# Mutating a minibinder against a DUF721 domain-containing protein

The surface covered by the binder lies near the target's N-terminus, where helices and loops present a mix of hydrophobic and charged side chains. The target is a DUF721 domain-containing protein from an Actinomycetota bacterium, and the binder is an 87-residue helical miniprotein. Every structure and outcome here is computed, and none is measured.

Target sequence: MEMLGQTLKETLEKIGLEITYEVNLLQTKWEEVVGKNAAKNSRPMTIKNRILIVETSSPAWSHRLTMMKKEILDKAIVGEEKLKDVRFTASLPTKKAINS

Starting binder: SLYKKQLRVLVGFAAVLKNYPAGKSKDVNKKLKDIQKKMEQNTKDAIELKKVKKKYMDELFNLIKEFVEKSGDKEIIEKFNKLVAQQ

Predicted complex (target, then binder):
């Protein structure tokens, strides 16, 4: 049985890249995955080879989130194929993180 | 940007509609597939691609907004409005 939500998802994928859809879905639910304070200091940016790349505001936040990696991977269910890994890099400029 | 807001709303709304049978809104489902086809036919160069993405995102968002307004479904309306307000 065809679901309207699936057709909408496919339409969004045609307008944007497939990877953009999964990243945007994670961005929508990111606070639920990592918590309020961590979400203010990090942002999912891309998925490459089923590895989620997350940018953080500082090396301290990258370290803290890396210690939560297993929990993050368990909660970050966005597609049919599971994410293999998540990596954190302290590359977010503070102003860009707020405005994006 | 308006494009990014529309994208986030529609991604969230696709999850709301995950169990909504396409058969309940065959016209909407067909129009969604028509947008897919238009987008596939218009992807030629980087500058034109950016304009085409904005155009069809606007068309898609307006289609979904019309669907929500005409649905008569209180739960769908509330969830859509909540997603719009989160931006």
């Amino acid at each position: 049985m065809e679901m309207l939500g699936q057709t909408l998802k496919e339409t969004l994928e045609k307008i944007g890249l497939e990877i953009t859809y999964e990243v945007n879905l994670l961005q929508t639910k990111w606070e639920e995955v990592v918590g309020k304070n961590a979400a203010k200091n990090s942002r999912p940016m891309t998925i490459k080879n089923r590895i989620l790349i997350v940018e953080t505001s500082s090396p301290a936040w990258s370290h803290r989130l890396t210690m939560m990696k297993k929990e993050i991977l368990d909660k970050a269910i966005v597609g049919e194929e599971k994410l293999k890994d998540v990596r954190f890099t302290a590359s977010l400029p503070t102003k860009k993180a707020i405005n994006s | 940007s308006l494009y990014k807001k529309q994208l986030r709303v529609l991604v969230g709304f696709a999850a709301v509609l995950k169990n909504y049978p396409a058969g309940k809104s065959k016209d909407v489902n067909k129009k969604l597939k028509d947008i897919q086809k238009k987008m596939e036919q218009n992807t030629k160069d980087a500058i034109e691609l950016k304009k085409v993405k904005k155009k069809y995102m606007d068309e898609l968002f307006n289609l979904i907004k019309e669907f929500v307004e005409k649905s008569g479904d209180k739960e769908i309306i509330e969830k859509f409005n909540k997603l719009v307000a989160q931006q």

Each trial mutates the working design, meaning the best binder so far, and is compared with it. Mutations always refer to the binder.

## Trial 1: L10R + L32V

What happens with arginine at position 10 in helix 1 and valine at position 32 in helix 2?

Result: Predicted binding is reduced. Neither this variant nor the starting design can be placed reliably on the target, so contacts offer no explanation. The starting design remains the working design.

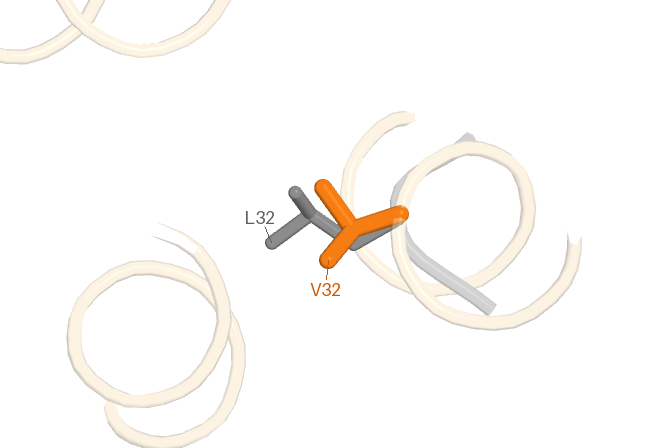
L32V, with the old binder laid onto the new pose; close-ups show old side chains in gray, new ones in orange and target residues in blue, though none is near enough here. Throughout, dashed lines are the polar contacts of just the one model drawn; the description keeps to bonds found in a majority of the models.

## Trial 2: A15E

How does glutamate compare with alanine at position 15 in helix 1?

Result: The modelled interaction gets stronger. The binder, previously without a reliable placement, now has one, with E15 hydrogen-bonding to target Y21 and resting against target L25. Glutamate plausibly supplies both reach and an acceptor for the tyrosine hydroxyl. A15E is carried forward.

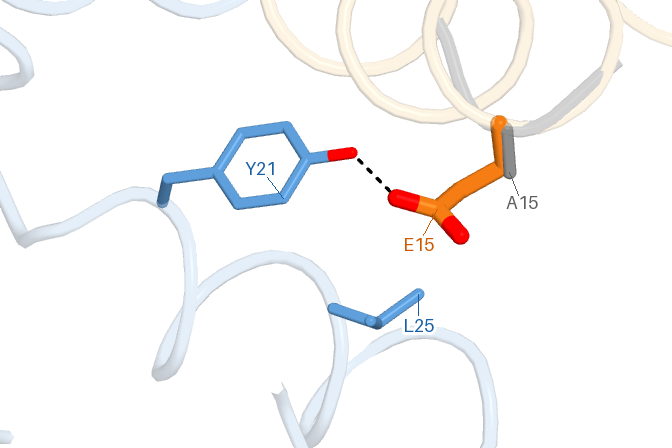
A15E beside target Y21 and L25.

## Trial 3: L7Q + L32M

What follows from glutamine at position 7 in helix 1 and methionine at position 32 in helix 2?

Result: Predicted affinity rises sharply. Q7 keeps leucine's contacts with target L17 and N24, and adds a hydrogen bond to the backbone of target E18. M32 still lies against target L4, T7 and L8, though the backbone hydrogen bond to target T11 goes.

Elsewhere, binder Y3 and K4 gain contact with target E18, and binder R8 with target T28, while binder A22 leaves target M3. Helix 1 may be better seated, but neither mutation can be credited alone. Both join the working design.

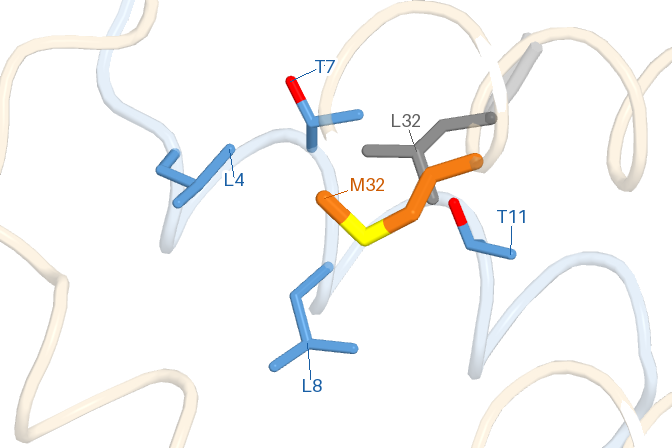
L32M among target L4, T7, L8 and T11.

## Trial 4: Q36T + L60V

What do shorter, β-branched residues do at position 36 in helix 2 and position 60 in helix 3?

Result: Predicted binding is greatly reduced. Q36 touches target E10, T11 and K14 and hydrogen-bonds to T11, whereas threonine keeps only K14. L60 nestles among target L8, T11, L12 and I15, a patch valine only grazes. Binder I35 and E40 also lose contacts. Lost reach is a likely cause, though the two effects cannot be separated.

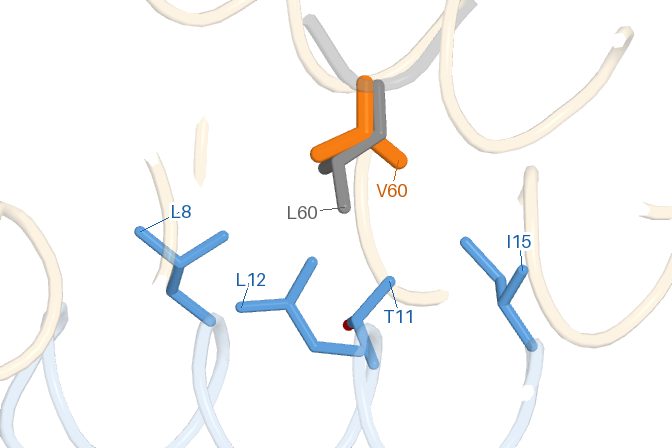
L60V facing target L8, T11, L12 and I15.

## Trial 5: A22S

What is the effect of adding a hydroxyl at position 22, in the loop after helix 1?

Result: The predicted effect is strongly negative. Serine keeps alanine's backbone hydrogen bond with target E2, adds further bonds to it and touches target L4. Binder P21 gains contact with target M3, but binder Q86 loses its hydrogen bond to the backbone of target T28. These contacts do not readily explain so large a drop.

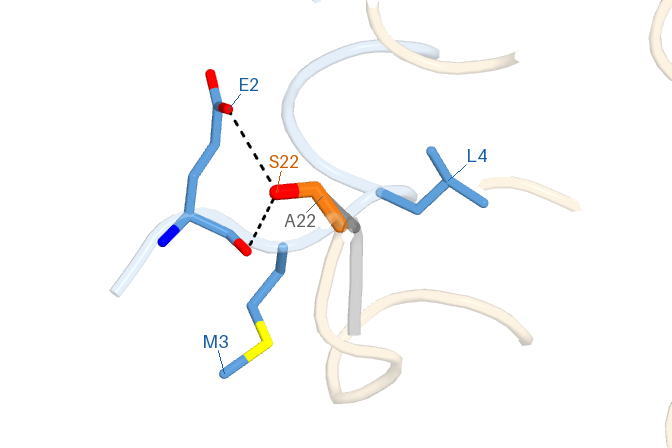
A22S near target E2, M3 and L4.

## Trial 6: L17T

How does threonine fare in place of leucine at position 17 in helix 1?

Result: The modelled interaction gets much weaker. Threonine retains the contact with target L4 and the backbone bond with target G5, and adds another bond to G5. Despite some new contacts nearby, binder Y20 and A22 lose their backbone bonds with target L4 and E2, respectively. Leucine may help hold the adjoining loop in register.

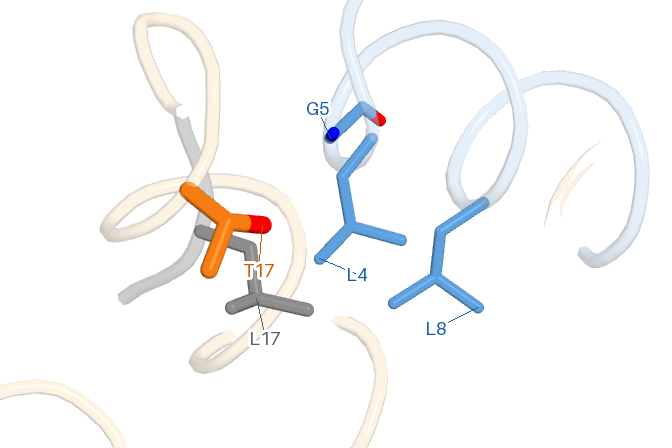
L17T near target L4, G5 and L8.

## Trial 7: A22E

What does glutamate do at loop position 22?

Result: Predicted affinity falls steeply. Alanine's backbone bond with target E2 disappears, and glutamate merely brushes target M1 and E2. Binder Q86 again loses its bond to target T28. Charge repulsion could contribute, but neutral serine also fares badly, suggesting a broader preference for a small nonpolar residue.

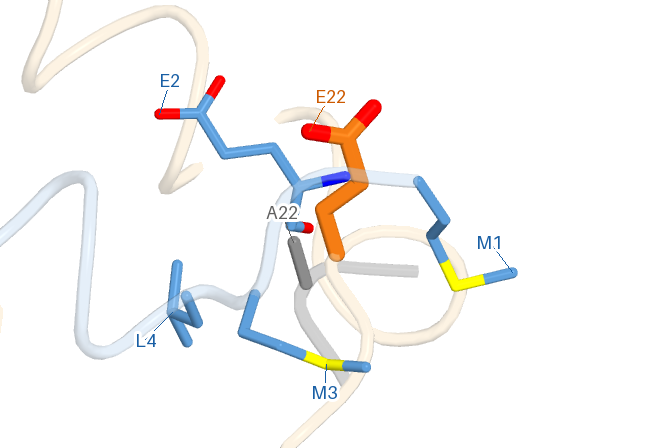
A22E beside target M1, E2, M3 and L4.

## Trial 8: L10K

What happens when lysine replaces leucine at position 10 in helix 1?

Result: The mutation is predicted to weaken binding greatly. L10 sits against target L12, and with lysine the binder has no dependable placement. A charged group is probably a poor partner for this hydrophobic spot.

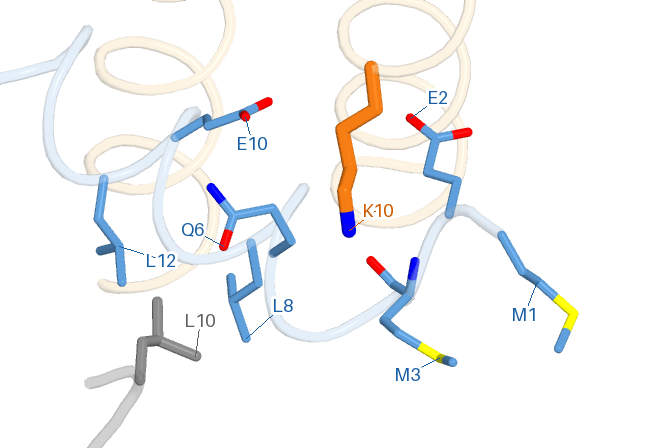
L10K, laid onto the earlier design's pose, with target residues including L8, E10 and L12.

## Trial 9: L10Q

And how does uncharged glutamine behave at position 10?

Result: Predicted binding is again greatly reduced. The leucine contact with target L12 gives way to an uncertain placement. Charge alone therefore cannot explain the losses here, and the position seems to need hydrophobicity. This also fits trial 1, although L10R is not isolated there.

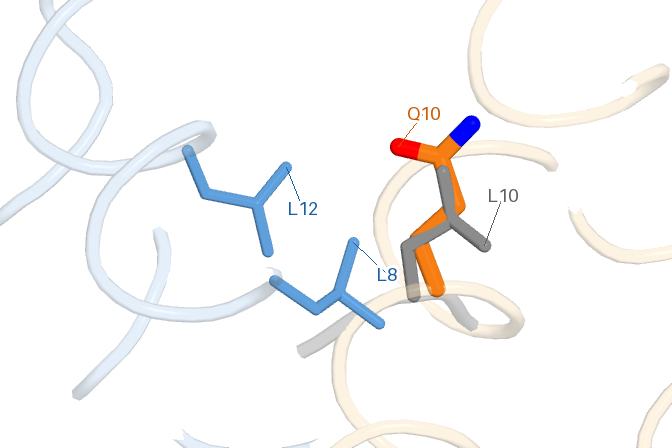
L10Q near target L8 and L12.

## Trial 10: P21G

What comes of exchanging rigid proline for flexible glycine at loop position 21?

Result: The predicted effect is negative. Proline rests against target M1, while glycine only skims target E2, M3 and L4. Losing the ring probably costs both nonpolar contact and loop stiffness.

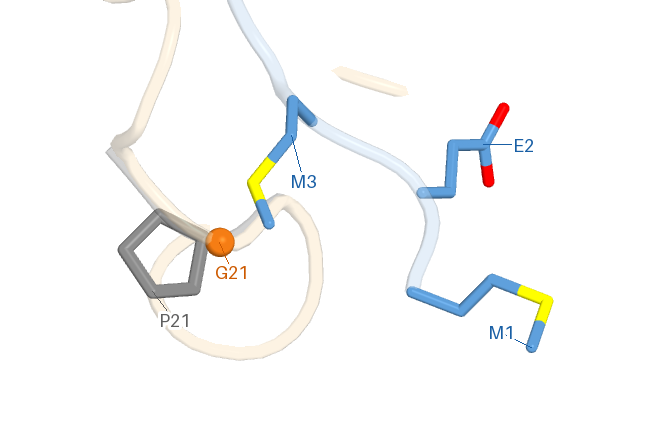
P21G beside target M1, E2 and M3.

## Trial 11: R8A

What changes when arginine 8 in helix 1 is trimmed to alanine?

Result: The modelled interaction weakens markedly. Arginine reaches target T28, whereas alanine makes no lasting contact with the target. The bond from binder Q86 to target T28 also goes. A long side chain appears to support this end of the interface, though the role of its charge is unresolved.

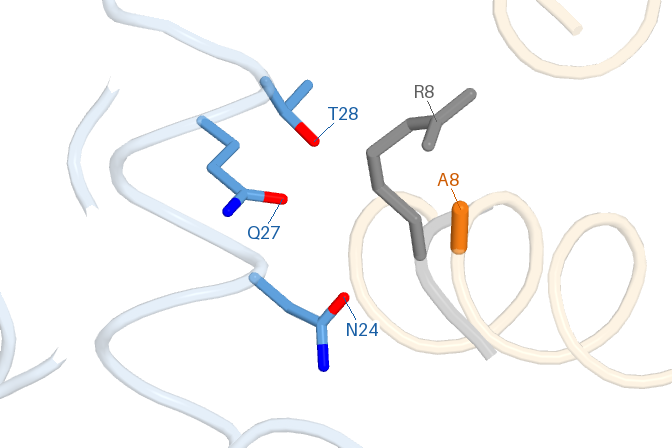
R8A facing target N24, Q27 and T28.

## Trial 12: A14Q

How does glutamine compare with alanine at position 14 in helix 1?

Result: Predicted affinity drops a long way. Alanine fits against target G5, L8 and Y21, while glutamine touches target L8 and K9. Binder K4, R8 and V11 lose their contacts with target E18, T28 and L25, respectively. The extra bulk probably displaces helix 1.

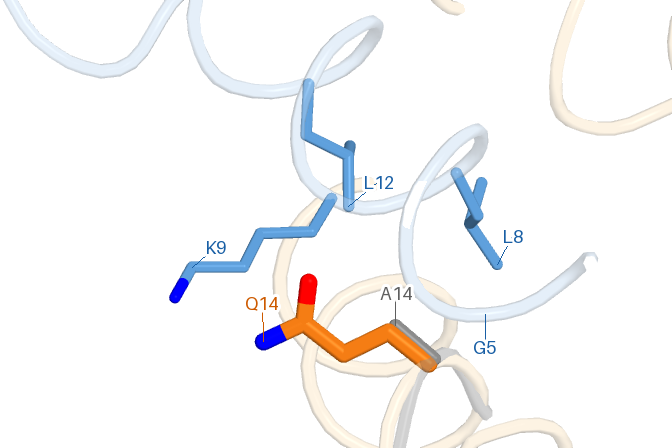
A14Q, with the old binder laid onto the new pose, near target G5, L8, K9 and L12.

## Trial 13: E15D

What is the effect of shortening the acidic side chain at position 15?

Result: Predicted binding is reduced. Aspartate still touches target L25 but lacks glutamate's hydrogen bond to target Y21. Binder K4, R8 and Q86 lose interactions too. Since the charge is the same, reach is the likely difference, consistent with glutamate also outperforming alanine.

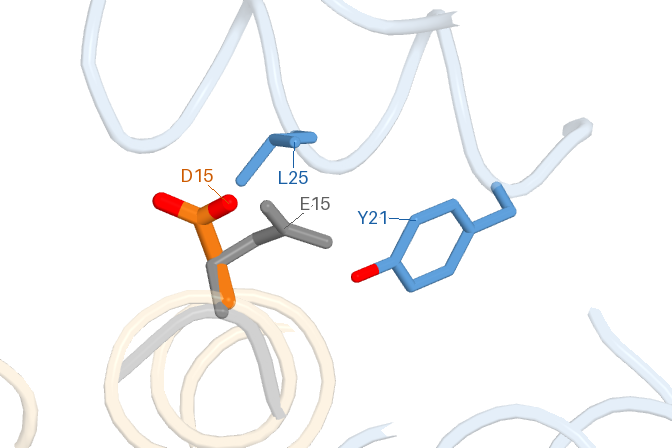
E15D beside target Y21 and L25.

## Trial 14: K4M

What does methionine do in place of lysine at position 4 in helix 1?

Result: The modelled interaction gets weaker. Methionine keeps the contact with target E18 and adds target I19, and binder Q7 gains a hydrogen bond to target N24. However, binder R8 and Q86 lose their interactions with target T28. Lysine's charge may suit the acidic E18, although no salt bridge is modelled.

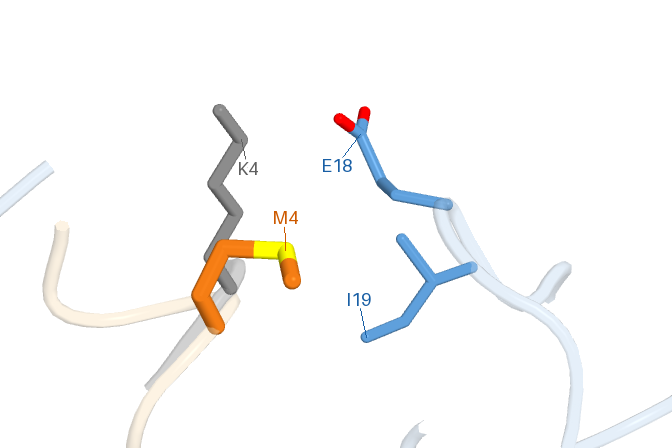
K4M near target E18 and I19.

## Trial 15: F67Y

What follows from adding a hydroxyl to the ring at position 67 in helix 3?

Result: This mutation is predicted to weaken binding. Both rings touch target L4. With tyrosine, binder S25 gains contact with that leucine and binder Y20 loses it, while binder Q7 bonds to target N24. The hydroxyl may disturb a nonpolar cluster, but the contacts are inconclusive.

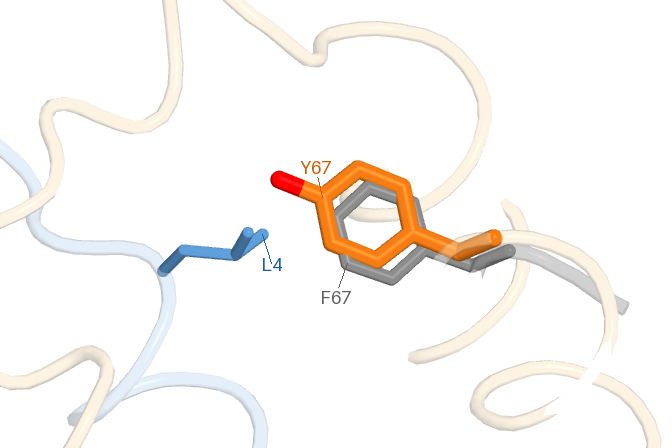
F67Y beside target L4.

## Trial 16: Y3M + K4V

How does helix 1 fare with methionine and valine at positions 3 and 4?

Result: Predicted affinity falls. Y3 touches target I15 and E18 and hydrogen-bonds to the backbone of target G16, whereas methionine keeps only E18. Valine hardly reaches target E18, which lysine lies against. Binder Q86 also loses its bond to target T28. Either mutation could contribute.

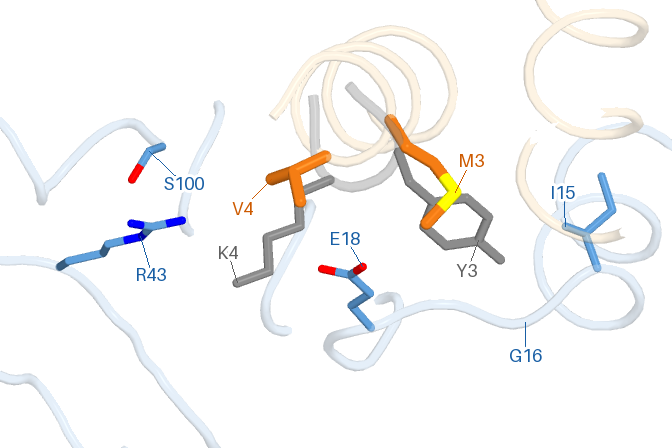
Y3M + K4V with target residues including I15, G16 and E18.

## Trial 17: V28L

What happens when leucine replaces valine at position 28 in helix 2?

Result: Predicted binding is improved. Valine only brushes target L4, but leucine settles against it, and binder M32 gains contact with target T11. The extra carbon probably fills space beside L4, and leucine also suits helices better. V28L enters the working design.

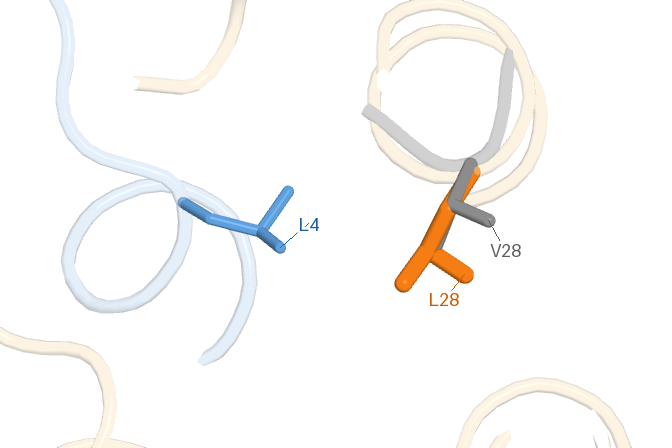
V28L beside target L4.

## Trial 18: K5E + K33R

What comes of glutamate at position 5 in helix 1 and arginine at position 33 in helix 2?

Result: The predicted effect is strongly negative. Position 5 has no persistent target contact before or after. R33 keeps lysine's salt bridge with target E2 and contact with target T7, and adds a salt bridge with target E10. The contacts do not explain the loss, and neither mutation is tested alone.

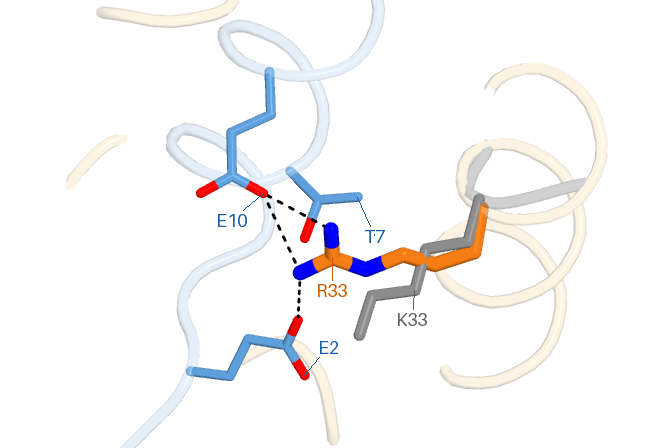
K33R near target E2, T7 and E10.

## The final design

The best design overall comes from trial 17 and carries L7Q + A15E + V28L + L32M. Its interface is confidently modelled, and its predicted binding is far stronger than at the start.

Final binder: SLYKKQQRVLVGFAEVLKNYPAGKSKDLNKKMKDIQKKMEQNTKDAIELKKVKKKYMDELFNLIKEFVEKSGDKEIIEKFNKLVAQQ

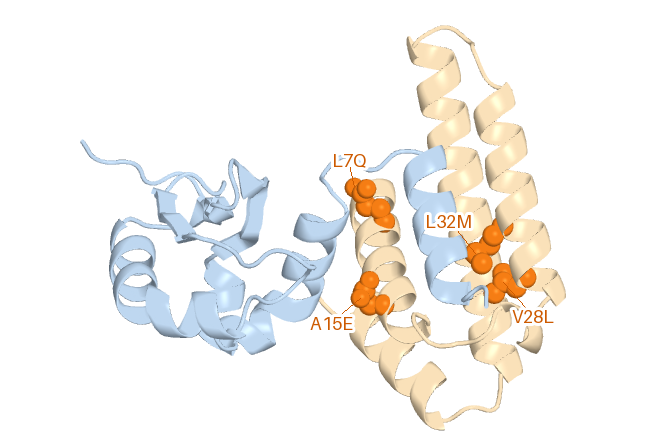
The whole final complex, with the target pale blue, the binder pale orange and side chains that differ from the start as orange spheres.

## What this target wants from a binder

The predictions favor hydrophobic cover for target L4, L8, L12 and I15. Binder L17, L28 and F67 surround target L4, and binder L10 meets target L12. Binder M32 and L60 extend this cover, although both are tested only in paired mutations.

They also favor polar groups with the right reach: binder E15 for target Y21 and, on paired evidence, binder Q7 for the backbone of target E18 and binder Q36 for target T11. At the edges, binder Y3, K4 and R8 are worth retaining. Binder position 14 appears to need a small side chain, and the binder loop does best with P21 and A22 against the target's N-terminus.

The changes to avoid, by these predictions, are polar residues at binder positions 10, 17 and 22, a hydroxyl at 67, bulk at 14 and shortening at 8 or 15. An added hydrogen bond or salt bridge does not by itself raise predicted affinity, so judge each mutation by the whole interface.